Researcher: The target is a Mor transcription activator domain-containing protein from Pedobacter.

Target sequence: MPKPVKPVQDNNRHLEIFQALAIGTDPITGEVFSADSPYNQQEIIRPLFFAINQLEALTKKGNQGLARSEEEDKLLVERFGNGSKITELAKLHLRTYGAIKARLLKLERLQK

Starting minibinder: PPERYFSKSERIAVLVFESLYDLYIKLKGSSEILDVMRQIFRYLAPGLSPEIVEYLKKIIEKAQ

Folding the sequences together gives this model.
Amino acid sequence: MPKPVKPVQDNNRHLEIFQALAIGTDPITGEVFSADSPYNQQEIIRPLFFAINQLEALTKKGNQGLARSEEEDKLLVERFGNGSKITELAKLHLRTYGAIKARLLKLERLQK
Amino acid sequence: PPERYFSKSERIAVLVFESLYDLYIKLKGSSEILDVMRQIFRYLAPGLSPEIVEYLKKIIEKAQ
Repeated sequence: MPKPVKPVQDNNRHLEIFQALAIGTDPITGEVFSADSPYNQQEIIRPLFFAINQLEALTKKGNQGLARSEEEDKLLVERFGNGSKITELAKLHLRTYGAIKARLLKLERLQK
Repeated sequence: PPERYFSKSERIAVLVFESLYDLYIKLKGSSEILDVMRQIFRYLAPGLSPEIVEYLKKIIEKAQ
């Protein structure tokens, strides 16, 4: 059998699974978990709320924000390579000085 | 007996970890999501079959 070519990429499905669990329901059947189910315990529910928050942020930014972030990154690198100062980049990109510096470090354009 | 017949709890655990791993990748290797996987694994593992425990361990290992 060929291996799956695509990983699961549907953020809505992940969000549905985590949201169902966070309210104490089985994401497969929709049934409410019994009180003694491991999935009804804070040790499961609390970390899942963190994951929900990350997915919701990713969904808001994911389709458009990621593309804009890549485009912004290319422009940032181009401007920095052309000699723009970090203070000027902060103005041009509507970001703080620290945000620009951190991004350039992540893109390996500055020494740590 | 075929091991493909997993309990409801085990099927949910697989769904959760596969989704957490995908989120981990989408967040470019988030240490916080890895910690979520470890927290949930530690809590769930005593109630899971050895086959499922091994599968979830492999997911966590890939994330490290």

Modeller: All structures and binding outcomes here are computed predictions, not measurements.

Researcher: What does Y43K do in the binder?

Modeller: It is computed to be favorable and becomes the baseline. On binder helix 2, tyrosine lies against target P38, Q41, E43 and I44, while lysine keeps only E43 and I44. A flexible chain may fit here better than a ring, and its positive charge could complement E43.

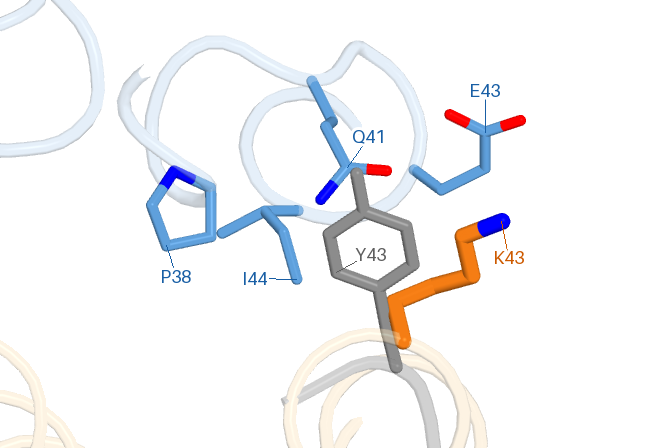
Y43K beside target P38, Q41, E43 and I44, with the old side chain gray, the new one orange and target residues blue. Each close-up shows one of several predicted models, with close polar atoms joined by dashes; the text counts only contacts that most of the models share.

Researcher: How about I12F+L27V?

Modeller: The pair is predicted to be unfavorable. On helix 1, F12 retains isoleucine's contacts with target L21, P27, F33 and Y39 and adds D26. The shorter V27 keeps target L58 but loses Q54. Either crowding by the ring or the shorter reach could be responsible.

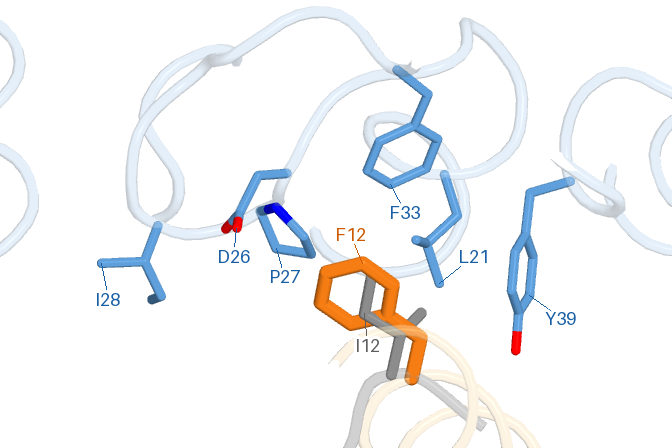
I12F among target L21, D26, P27, F33 and Y39.

Researcher: And V16R?

Modeller: That is computed to be strongly unfavorable. V16, on helix 1, only grazes target I17, F18, L21 and L48, and with arginine no reliable bound arrangement emerges. This hydrophobic patch probably cannot accommodate a long, charged side chain.

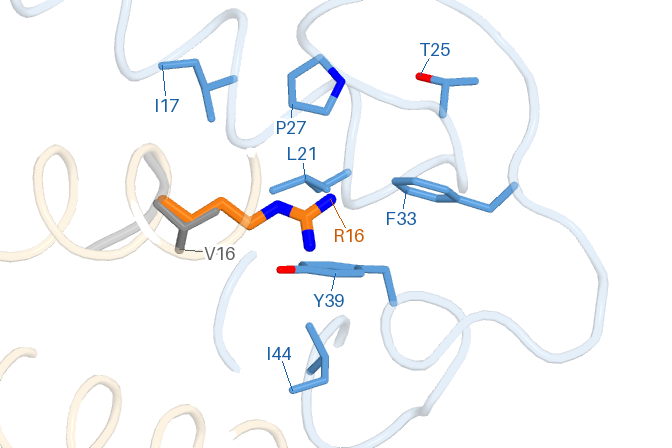
V16R overlaid on the baseline pose, near target I17, L21, F33 and Y39.

Researcher: What happens with A13K+E32L?

Modeller: The prediction is strongly unfavorable. In the baseline, binder A13 makes a backbone hydrogen bond with target Y39, and binder E32 rests on target F50. The mutant cannot be placed with confidence. Lysine may be too large so close to Y39, but neither mutation is tested alone.

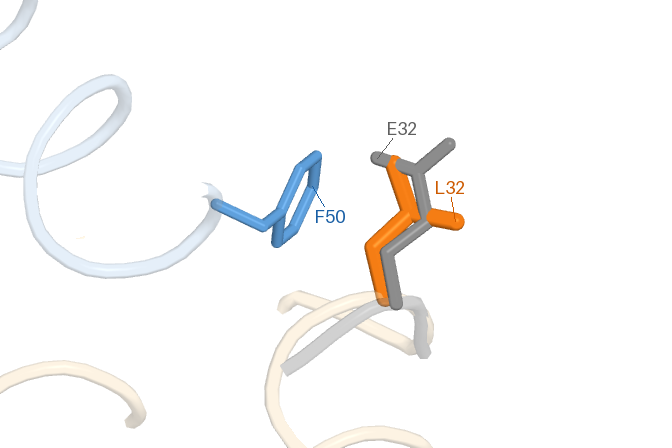
E32L beside target F50.

Researcher: What about E3D+L20F+K26H+E32Y?

Modeller: Together they are computed to be unfavorable. Binder F20 reaches beyond target F18 to P47, L48 and A51, while the binder shifts and its I40 loses P47 and L48, suggesting competition for that surface. H26 keeps the hydrogen bond to target N11 and adds L58, Y32 stays on target F50, and loop position 3 makes no lasting contact.

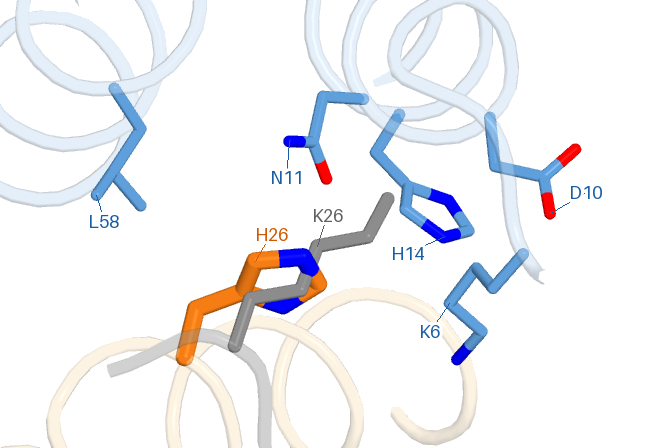
K26H near target N11, H14 and L58.

Researcher: How does L15Y fare?

Modeller: It comes out strongly unfavorable in the prediction. Both side chains sit on helix 1 against target I17, so the contacts do not explain the drop. The larger, more polar ring may simply fit poorly.

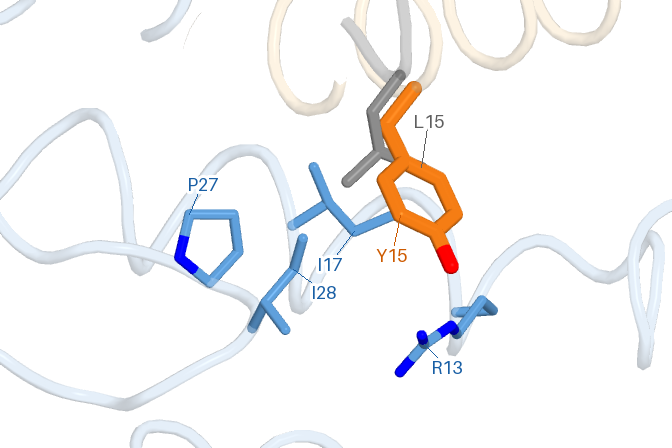
L15Y near target R13, I17, P27 and I28.

Researcher: And S19Y+D22R+V36F+K43L?

Modeller: This mutant is computed to be highly unfavorable, with no dependable binding pose. In the baseline, S19 and D22 hydrogen-bond to target H14, V36 meets target P47, and K43 lies along target E43 and I44. Larger residues around H14 could disrupt that fit, though any of the mutations may contribute.

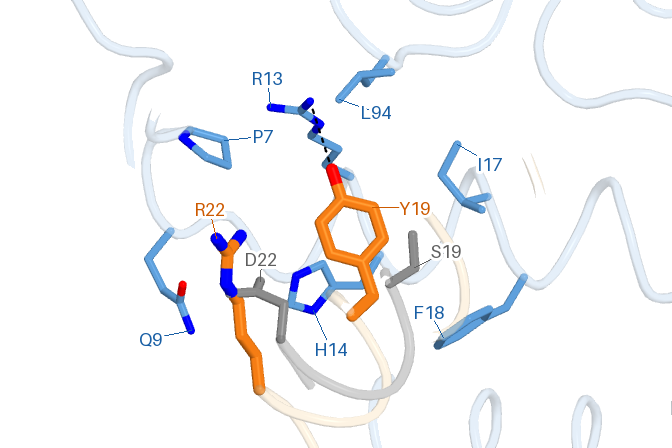
S19Y+D22R around target R13, H14, I17 and F18.

Researcher: What does L48F+K58R give?

Modeller: A favorable prediction, so both join Y43K in the baseline. In a binder loop, L48 has no stable target contact, whereas F48 brushes target Y39. Position 58, on helix 3, stays off the interface. So faint an aromatic contact hardly explains the gain, and neither mutation can be singled out.

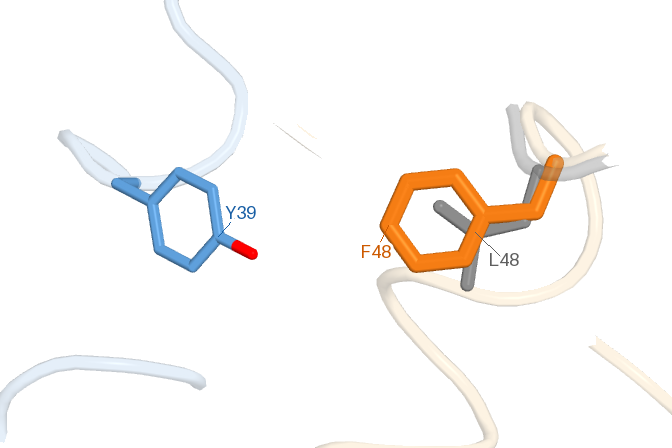
L48F beside target Y39, with the old binder overlaid on the new pose.

Researcher: How about I25L+I40V+F48Y+Y55F?

Modeller: That set is computed to be strongly unfavorable. On helix 2, V40 keeps target I44 and P47 but loses L48. Binder Y48 gains a hydrogen bond to target Y39, and K43 one to target Q41, while positions 25 and 55 remain out of contact. The new bonds may not repay the lost hydrophobic packing, or the binder's own fold may suffer.

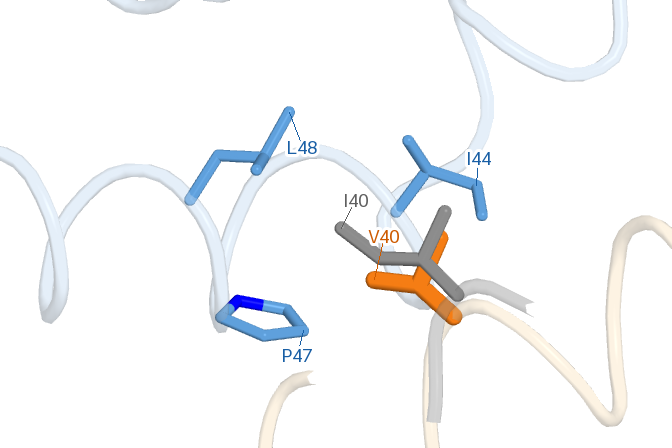
I40V against target I44, P47 and L48.

Researcher: And K26E+Y55F?

Modeller: It is computed to be neutral, so the baseline stays. E26 trades lysine's hydrogen bond and packing with target N11 for contact with L58, and F55 stays clear of the target. The N11 bond appears dispensable.

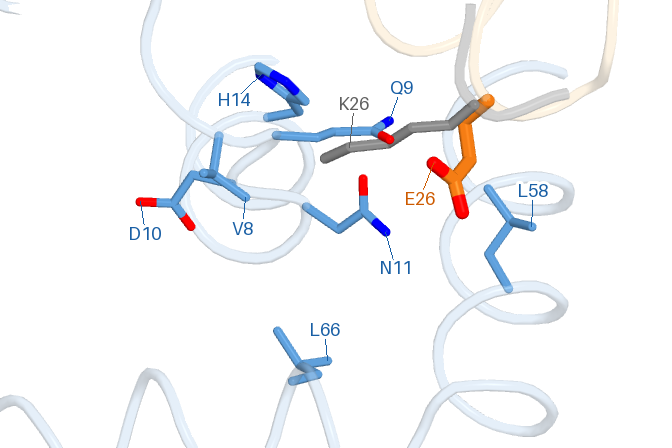
K26E near target N11, H14 and L58.

Researcher: What of E32D+K43F?

Modeller: The computed effect is unfavorable. D32 still touches target F50, and F43 regains target P38 and Q41, as the original tyrosine had them. This fits the idea that a ring suits position 43 poorly despite its broader contact, although E32D may share the cost.

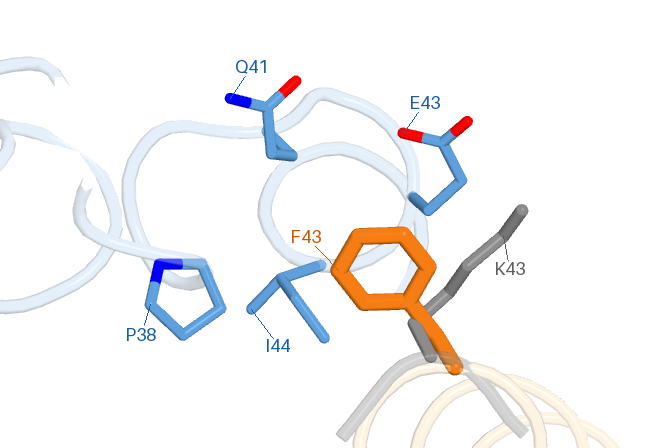
K43F beside target P38, Q41, E43 and I44.

Researcher: How does D22E+L27Q compare?

Modeller: It is predicted to be unfavorable. Binder position 22 stays against target H14. Q27 gains a hydrogen bond to target Q54 but gives up leucine's contact with L58. An exposed hydrogen bond competes with water, so it may be worth less than the packing it replaces.

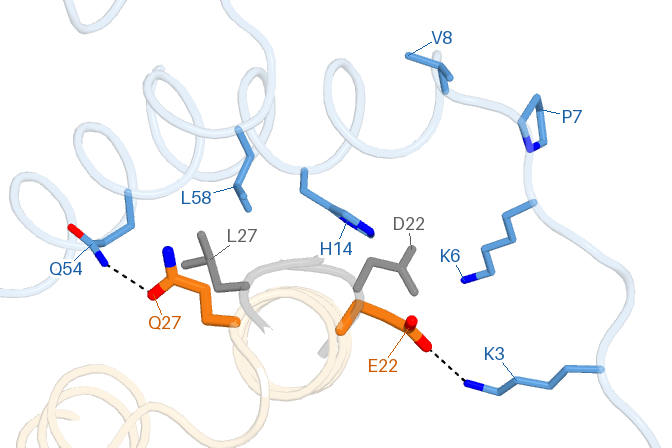
D22E+L27Q near target H14, Q54 and L58.

Researcher: And V36I alone?

Modeller: Predicted binding is about unchanged, and the mutation is not kept. I36 adds target F50 to P47, and binder Q39 gains a hydrogen bond to the backbone of target E43. However, binder Q39 and I40 both lose target P47, and I40 also loses L48, so the changes may cancel.

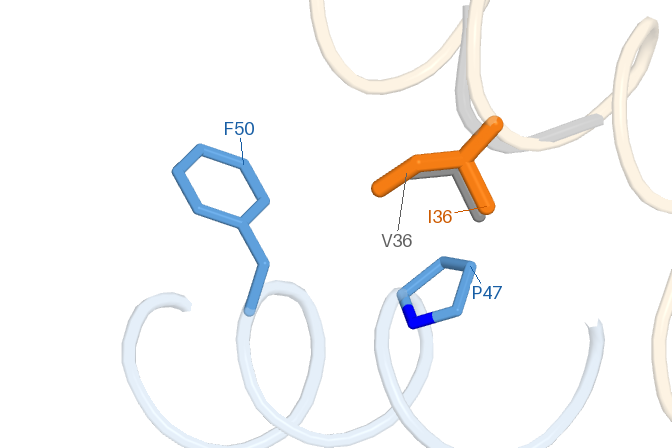
V36I beside target P47 and F50.

Researcher: What happens with F6H+A13Y+V36L+I52W?

Modeller: It is computed to be strongly unfavorable and yields no trustworthy complex. In the baseline, F6 touches target M1, A13 bonds to target Y39, V36 meets target P47, and I52 makes no steady contact. Enlarging A13 again coincides with losing the pose, which suggests crowding without isolating it.

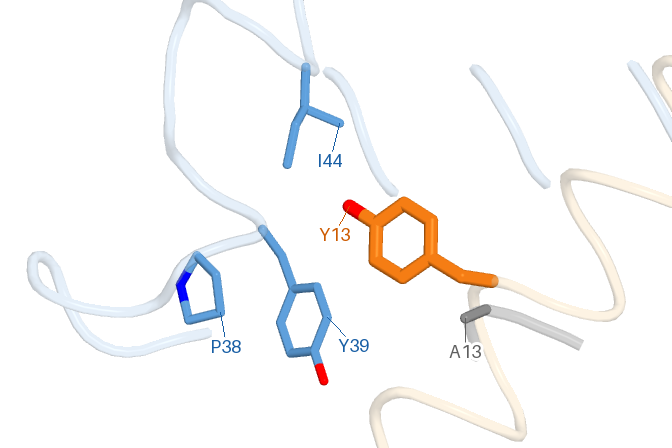
A13Y near target P38, Y39 and I44.

Researcher: And F6Y+I25Y+K43M+Y55V?

Modeller: The prediction is neutral, leaving the baseline in place. M43 lies on target E43 and I44 just as lysine does, so flexibility may matter more than charge. Y6 loses target M1, and positions 25 and 55 remain off the interface.

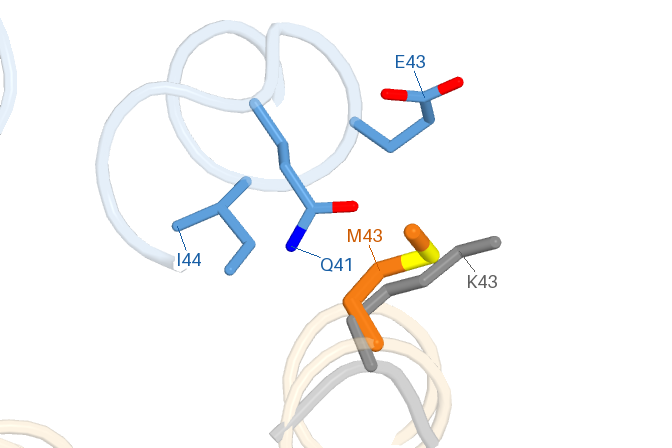
K43M beside target Q41, E43 and I44.

Researcher: What about L15A+V16L+D22E+A45R?

Modeller: These are computed to be favorable, and all enter the baseline. L16 settles against target F18 and L21, which valine only skims. A15 loses leucine's contact with target I28 and lightly touches I17. E22 stays on target H14, R45 has no steady contact, and binder L23 gains target F18. Fuller packing of the hydrophobic patch is a plausible cause, but the credit belongs to the set.

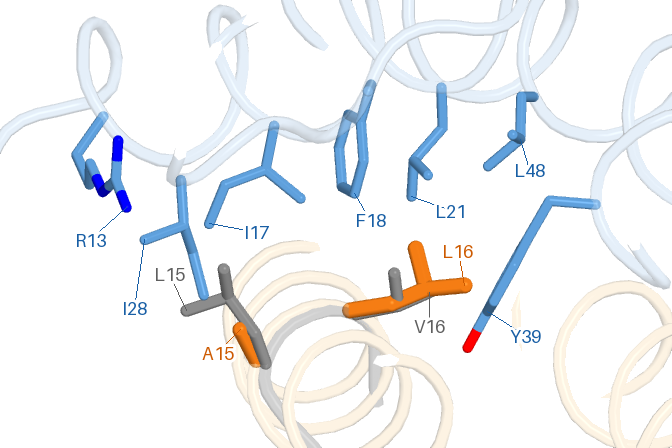
V16L+L15A among target I17, F18, L21 and I28.

Researcher: Which design is best overall?

Modeller: The one carrying L15A+V16L+D22E+Y43K+A45R+L48F+K58R. Its predicted binding is far more favorable than the starting design's, and its interface is modelled with confidence.

Final sequence: PPERYFSKSERIAVALFESLYELYIKLKGSSEILDVMRQIFRKLRPGFSPEIVEYLKRIIEKAQ

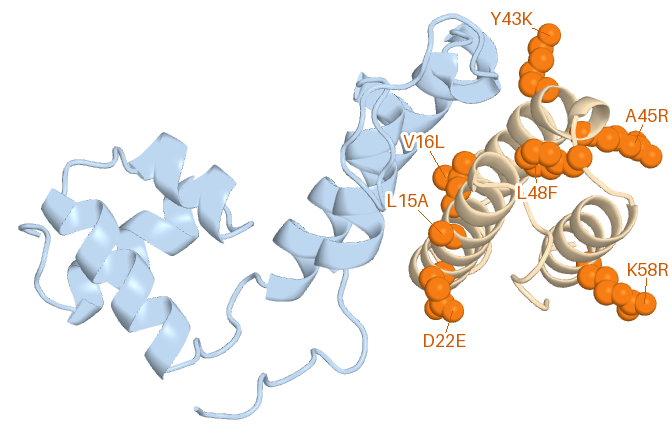
The final complex, with the target pale blue, the binder pale orange and side chains that differ from the start as orange spheres.

Researcher: What does this target want from a binder?

Modeller: The predictions favor two helices presenting mostly aliphatic side chains. On helix 1, I12 covers target L21, P27, F33 and Y39, while L16, L20 and L23 gather around target F18, and L27 reaches target L58. On helix 2, I33, V36, I40 and L44 cover the target surface from P38 to A51. Position 43 appears to prefer a flexible chain, such as lysine or methionine.

Polar contacts border that core. Binder K8 forms salt bridges with target D26 and E31, S9 and A13 make backbone hydrogen bonds with target Y39, and S19 bonds to target H14.

The predictions argue most clearly against arginine at binder position 16 and tyrosine at 15. Combined mutants more tentatively warn against bulk at 13 and 19, rings at 12 and 20, and a shorter or more polar residue at 27. Shortening I40 also looks risky, as does returning to a ring at 43. Extra contacts or hydrogen bonds alone do not ensure better predicted binding.